User: The target is a DNA-binding protein from Neisseriales, possibly just one domain of it, and the binder is an antibody Fv.

Target sequence: MELSVYIHCVGDETAARQFGVAIRTASSWRRMERAPSPQQALKIVELSAGKVDWKGIYAPYARHRLRRAGERSLPSSLLLGD

Starting design: VH: QVQLQQSGAELVKPGASVKLSCKASGYTFISPNFYWVKQRPGQGLEWIGEIFLIDGTTNFNEKFKSKATLTVDKSSSTAYMQLSSLTSEDSAVYYCTRGPFAEYWGQGTLVTVSA VL: DIQMTQSPASLSVSVGETVTITCRASENINGNLAWYQQKQGKSPQLLVYAGKYKMDGVPSRFSGSGSGTQYSLKINSLQSEDFGSYYCQHQSSSPSTFGGGTKLEIK

The two are predicted to dock like this:
Amino acid sequence: MELSVYIHCVGDETAARQFGVAIRTASSWRRMERAPSPQQALKIVELSAGKVDWKGIYAPYARHRLRRAGERSLPSSLLLGD
Amino acid sequence: QVQLQQSGAELVKPGASVKLSCKASGYTFISPNFYWVKQRPGQGLEWIGEIFLIDGTTNFNEKFKSKATLTVDKSSSTAYMQLSSLTSEDSAVYYCTRGPFAEYWGQGTLVTVSA
Amino acid sequence: DIQMTQSPASLSVSVGETVTITCRASENINGNLAWYQQKQGKSPQLLVYAGKYKMDGVPSRFSGSGSGTQYSLKINSLQSEDFGSYYCQHQSSSPSTFGGGTKLEIK
Repeated sequence: MELSVYIHCVGDETAARQFGVAIRTASSWRRMERAPSPQQALKIVELSAGKVDWKGIYAPYARHRLRRAGERSLPSSLLLGD
Repeated sequence: QVQLQQSGAELVKPGASVKLSCKASGYTFISPNFYWVKQRPGQGLEWIGEIFLIDGTTNFNEKFKSKATLTVDKSSSTAYMQLSSLTSEDSAVYYCTRGPFAEYWGQGTLVTVSA
Repeated sequence: DIQMTQSPASLSVSVGETVTITCRASENINGNLAWYQQKQGKSPQLLVYAGKYKMDGVPSRFSGSGSGTQYSLKINSLQSEDFGSYYCQHQSSSPSTFGGGTKLEIK
């Protein structure tokens, strides 16, 4: 499960409380404006019982960052992954 | 593996109190909360309430607010539920659950209230 | 409080049939719906979380679907080990509530 989908499902306030972060931090993760630190990711994986895994935390964020970086001039044939 | 071990069956008289326990093991990080669920014989599931380990705050189904008291011991990862002023309507199996999707359930504790 | 209306209350069906159990929430629960199976004398076991995600080891014949206020659990090609009670639950707000349950009996 992607972290952003999880936070949408439970809400920003609930996610923030569960992960011990500010509500603004949880909303920034949901919007992929920021990604959790490695220590925060370990906590998310454990507390979600692996439902939100390392891939679900970072792969959507990485694709989002690549898509934004590539919006200027990259041909679509050169974009990697989903 | 995450495991929830609940205390043993209770046979109690009307008007008494009972304290149930639920010990969690197999976590690296402390899960944020415990949930409690009631099931009367042959009936469905009722959510009683939850307690958050980080600050000891609780949320209750209004039906159980005066019946149940929730506490937690962080050092042993053990949650407690005290049921007061017991009646025959309190005779049920009580489950503890844990995890953001309530994916971990204890084996249940049978409470029998008998005159 | 959010009320969960689960239907049907009971079903008597044969092995190999397809079953659909439904839950309706009184307000939007944003996909935060779980499905549990409970065998006689056992604790409930989570099958589906967040509306559609299956727990590891749950057979492919089980599927969850829905959004907003309406959710379904579908069991294709029912097996004898699938009988028991099924419950939905929302966790979108406090208090959490369960559906009334569906008793699935094999003919």

What is the site like?

Advisor: It is largely helical, mixing hydrophobic target residues such as M1, Y6 and L47 with polar Q18 and charged R17, E46 and K51. Numbering runs sequentially along each chain. Nothing here is measured: structures and binding effects alike come from computation.

User: The first trial pairs VH P100F in CDR-H3 with VL S93G in CDR-L3. P100 rests on target Y6, L47 and S48, while S93 has no lasting contact. Does the binder stick better?

Advisor: Yes, predicted binding improves, and this becomes the working design. F100 keeps those partners and adds target Q18 and F19, while G93 makes no stable contact here. The larger ring probably fills a partly aromatic patch, though neither mutation is tested alone.

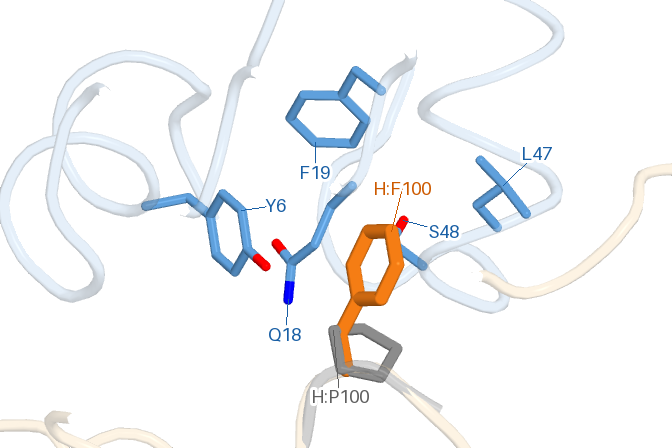
VH P100F beside target Y6, Q18, F19, L47 and S48, with the old side chain gray, the new one orange and the target blue. The close-ups each come from a single predicted structure, whose polar contacts are dashed; the text counts only contacts that most of the models share.

User: What's the verdict on VL Y49R? This framework tyrosine lies against target K51.

Advisor: Unfavourable, with far weaker predicted binding. No reliable pose emerges, but replacing a ring with a positive charge beside lysine plausibly causes repulsion.

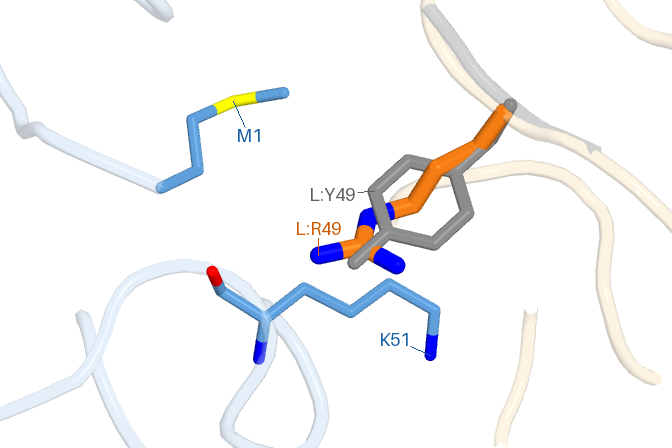
VL Y49R overlaid on the earlier pose, near target M1 and K51.

User: Suppose we swap in VH D55M and E103Q. D55 in CDR-H2 grazes target R17, and E103 in CDR-H3 forms a salt bridge with K51. An upgrade?

Advisor: No, a large predicted downgrade, without a trustworthy pose. Each mutation removes a negative charge near a positive target residue, so either could be responsible.

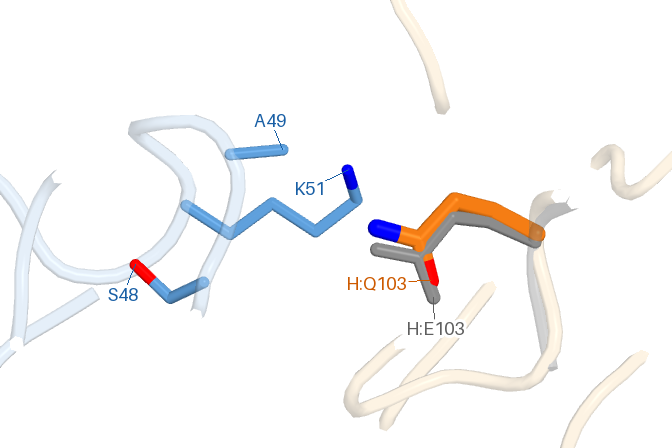
VH E103Q overlaid on the earlier pose, near target S48, A49 and K51.

User: Does VH E103D, shortening that partner of target K51, strengthen binding?

Advisor: Yes, binding is predicted to improve, and D103 is kept. It preserves the salt bridge and also packs against K51, while VH R98 gains a hydrogen bond to the target's L47 backbone. The shorter acid may let the loop settle closer.

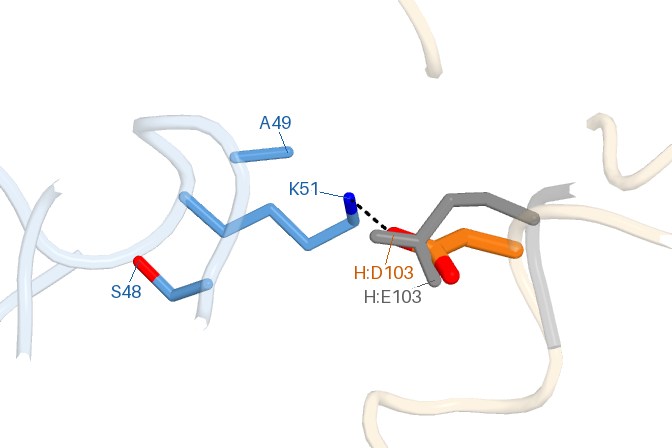
VH E103D beside target S48, A49 and K51.

User: How about VL P95T? This CDR-L3 proline has no consistent target contact.

Advisor: Favourable: computed binding improves, and T95 joins the working design. It makes no consistent contact either. Elsewhere, VL A50 gains contact with target M1 and VH T57 loses packing on R17, but the contacts offer no clear explanation.

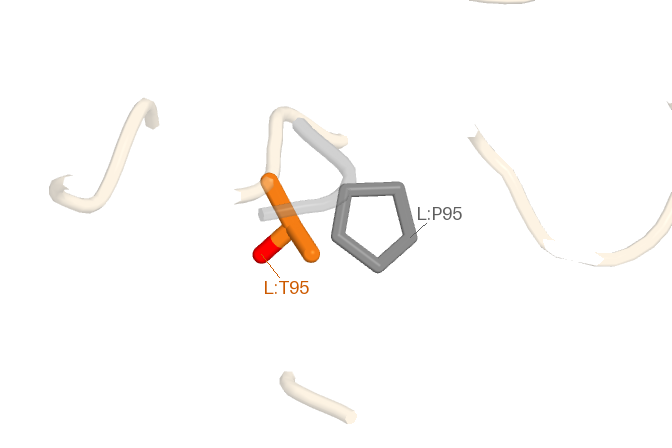
VL P95T, with no target residue close enough to draw.

User: Would VL M55N be an upgrade? This CDR-L2 methionine leans on target K51.

Advisor: No, more of a wash in the predictions, so methionine stays. N55 only brushes K51, suggesting that close packing here matters little.

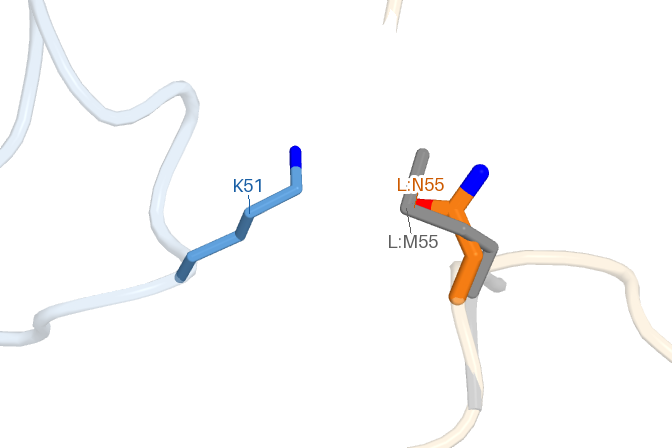
VL M55N beside target K51.

User: Does VH N33L in CDR-H1 help? The asparagine just reaches target Q18.

Advisor: No, it makes predicted binding worse. L33 has no stable contact, and VH Y27 loses target L47. An amide can hydrogen-bond with glutamine and leucine's side chain cannot, which may explain the loss.

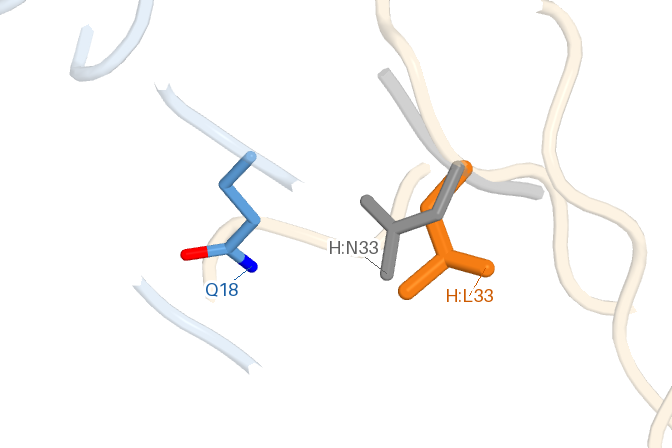
VH N33L beside target Q18.

User: What's the verdict on VH T28N with F52H? T28 in CDR-H1 packs against and hydrogen-bonds to target E46, and F52 in CDR-H2 rests on R17.

Advisor: Unfavourable, with weaker modelled binding. N28 lets go of E46, while H52 still meets R17. Contacts with target H8, C9 and Q18 also drop away, hinting at a wider shift that can't be assigned to either mutation.

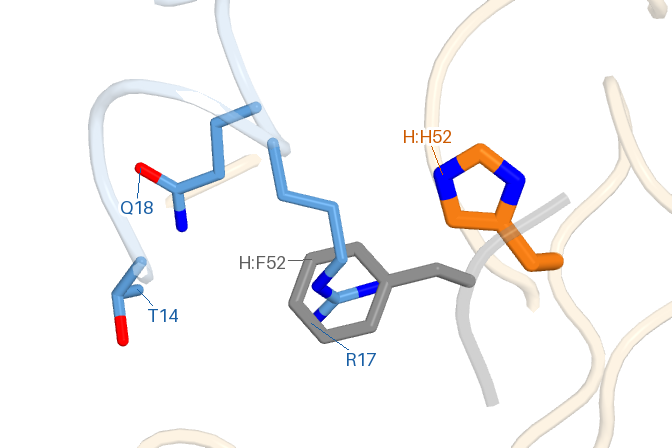
VH F52H beside target T14, R17 and Q18.

User: Suppose we take VH F52Y with VL Y53S. F52 lies on target R17, and Y53 in CDR-L2 on M1. An upgrade?

Advisor: No, a steep downgrade in predicted binding. Y52 retains R17, but S53 loses M1. Serine is probably too small to cover the methionine, although the added hydroxyl on Y52 could also contribute.

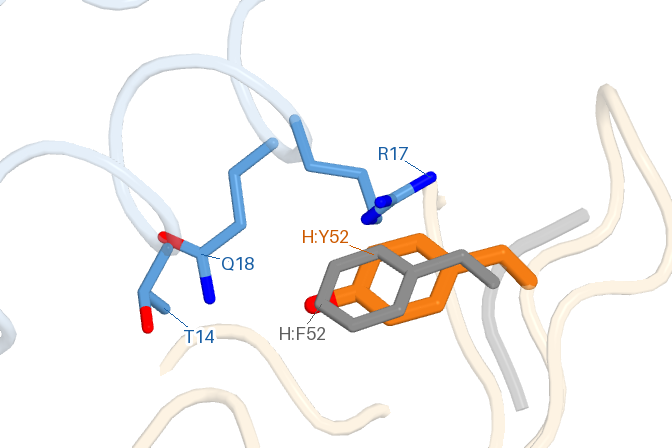
VH F52Y beside target T14, R17 and Q18.

User: Does VL Y53M alone, changing that same partner of target M1, tighten binding?

Advisor: No, binding is expected to worsen. M53 also fails to hold M1. Hydrophobicity alone seems insufficient, and the broad, flat ring is likely what suits this spot.

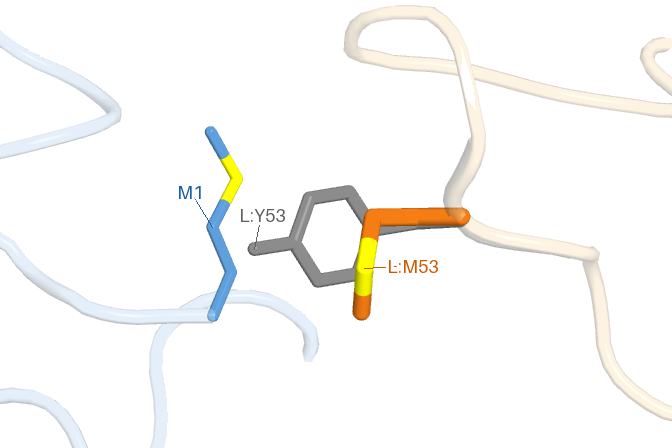
VL Y53M beside target M1.

User: And VH R98M with VL Y53S? R98 in CDR-H3 hydrogen-bonds to the target's L47 backbone but sits near the like-charged K51, and Y53 covers M1.

Advisor: Unfavourable, with much weaker predicted binding. Neither new residue holds the target, and VH Y27, F29 and P32 lose contacts, though I30 gains one. Any relief from charge repulsion is apparently outweighed, but the two mutations' effects can't be separated.

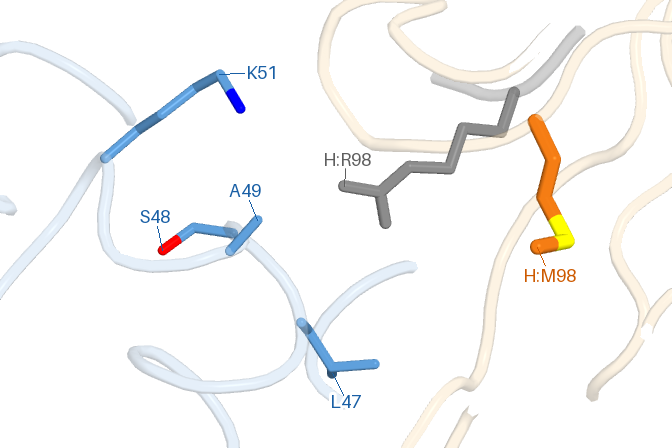
VH R98M beside target L47, S48, A49 and K51.

User: Suppose we combine VH T57G with the reversion VL G93S. T57 in CDR-H2 skims target R17, and the G93 backbone now hydrogen-bonds to T14. An upgrade?

Advisor: No, a predicted downgrade. G57 still skims R17, while S93 loses the hydrogen bond and hardly meets T14. Glycine's flexibility may permit that bond, though the pairing leaves the cause uncertain.

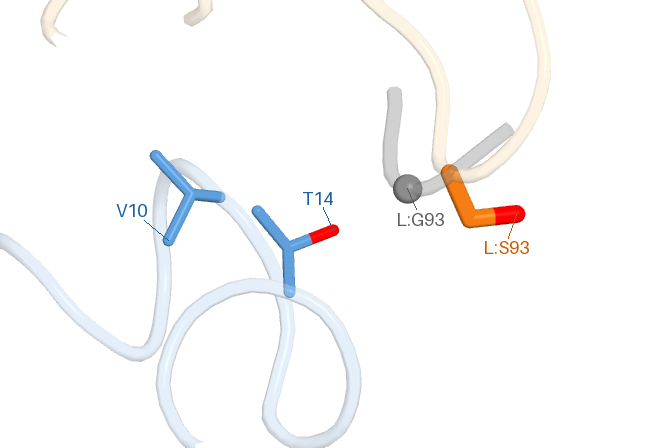
VL G93S beside target V10 and T14.

User: Do VH G99P and D103E, both in CDR-H3, improve binding? G99 grazes target Q18, and D103 packs and pairs with K51.

Advisor: No, computed binding gets far worse. P99 still grazes Q18 and E103 keeps both K51 interactions, but VH F100 loses Q18 and F29 loses L47, despite new CDR-H1 contacts with E46. Proline may distort the loop, adding to the cost of undoing E103D.

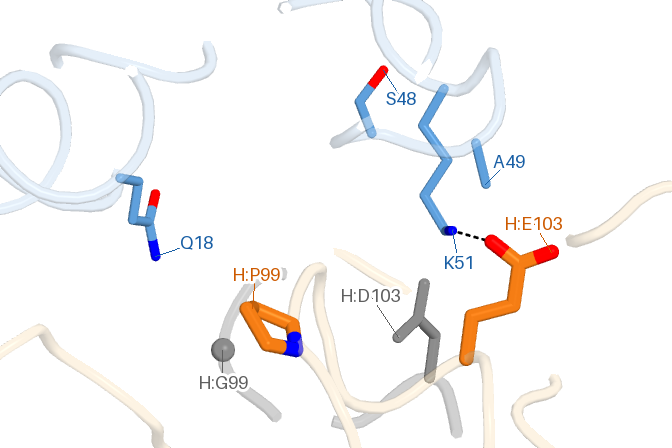
VH D103E and G99P beside target Q18, S48, A49 and K51.

User: What's the verdict on VH T57G with VL M55E? T57 lightly touches target R17, and M55 rests on K51.

Advisor: Neutral. Predicted binding is about unchanged, so neither is kept. G57 remains marginal, and E55 forms a salt bridge with K51. That lysine already pairs with VH D103, so another acid may add little.

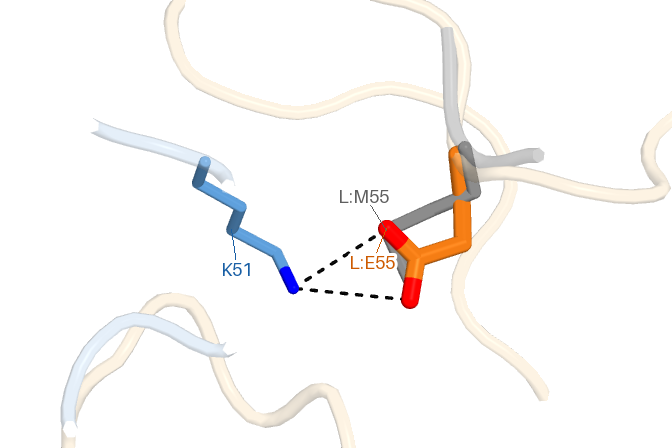
VL M55E beside target K51.

User: Would VH Y27S with T57Y be an upgrade? Y27 in CDR-H1 lies against target L47, and T57 scarcely reaches R17.

Advisor: Yes, a predicted upgrade, and both enter the working design. S27 gives up L47, but Y57 packs on R17, VH I54 joins it, and VH F52 gains target T14. Aromatic rings suit arginine's flat, charged end, a plausible source of the gain, though neither mutation is isolated.

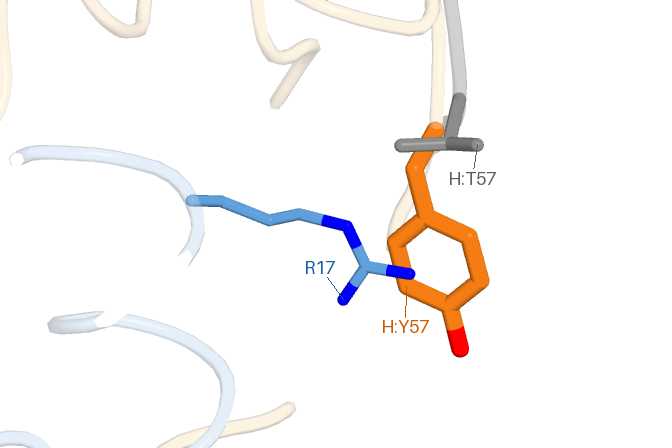
VH T57Y beside target R17.

User: Which design is best overall?

Advisor: That one, carrying VH Y27S, T57Y, P100F and E103D with VL S93G and P95T. Its predicted binding is far better than the starting design's, and its interface is modelled with confidence.

Final design: VH: QVQLQQSGAELVKPGASVKLSCKASGSTFISPNFYWVKQRPGQGLEWIGEIFLIDGYTNFNEKFKSKATLTVDKSSSTAYMQLSSLTSEDSAVYYCTRGFFADYWGQGTLVTVSA VL: DIQMTQSPASLSVSVGETVTITCRASENINGNLAWYQQKQGKSPQLLVYAGKYKMDGVPSRFSGSGSGTQYSLKINSLQSEDFGSYYCQHQSGSTSTFGGGTKLEIK

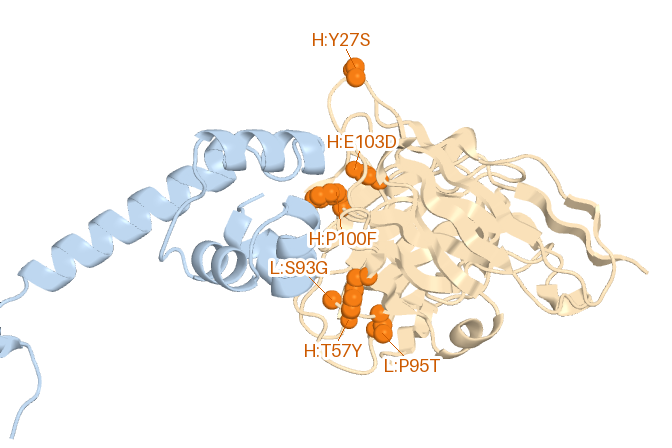
The whole final complex, with the target pale blue, the binder pale orange and side chains that differ from the start as orange spheres.

User: What does this target want from a binder?

Advisor: The predictions favor aromatic packing supported by well-placed acids. VH F100 covers target Y6, Q18, F19, L47 and S48, while VH F101 and VL Y49 and Y53 gather around M1. Target K51 suits a short acid at VH 103, whereas VL 55 seems tolerant. Target R17 is surrounded by VH F52, I54 and Y57, with D55 supplying a salt bridge.

Hydrogen bonds complete the modelled interface: VH N33 to target Q18, VH R98 to the L47 backbone, and VL N32 to the C9 backbone. CDR-L3 appears to do better with G93 and T95, despite little direct contact.

The predictions argue against arginine at VL 49, losing the ring at VL 53, and leucine at VH 33. Neutralizing the VH acids, replacing VH T28, F52 or R98, and putting proline at VH 99 also look risky, though that evidence comes only from paired mutations.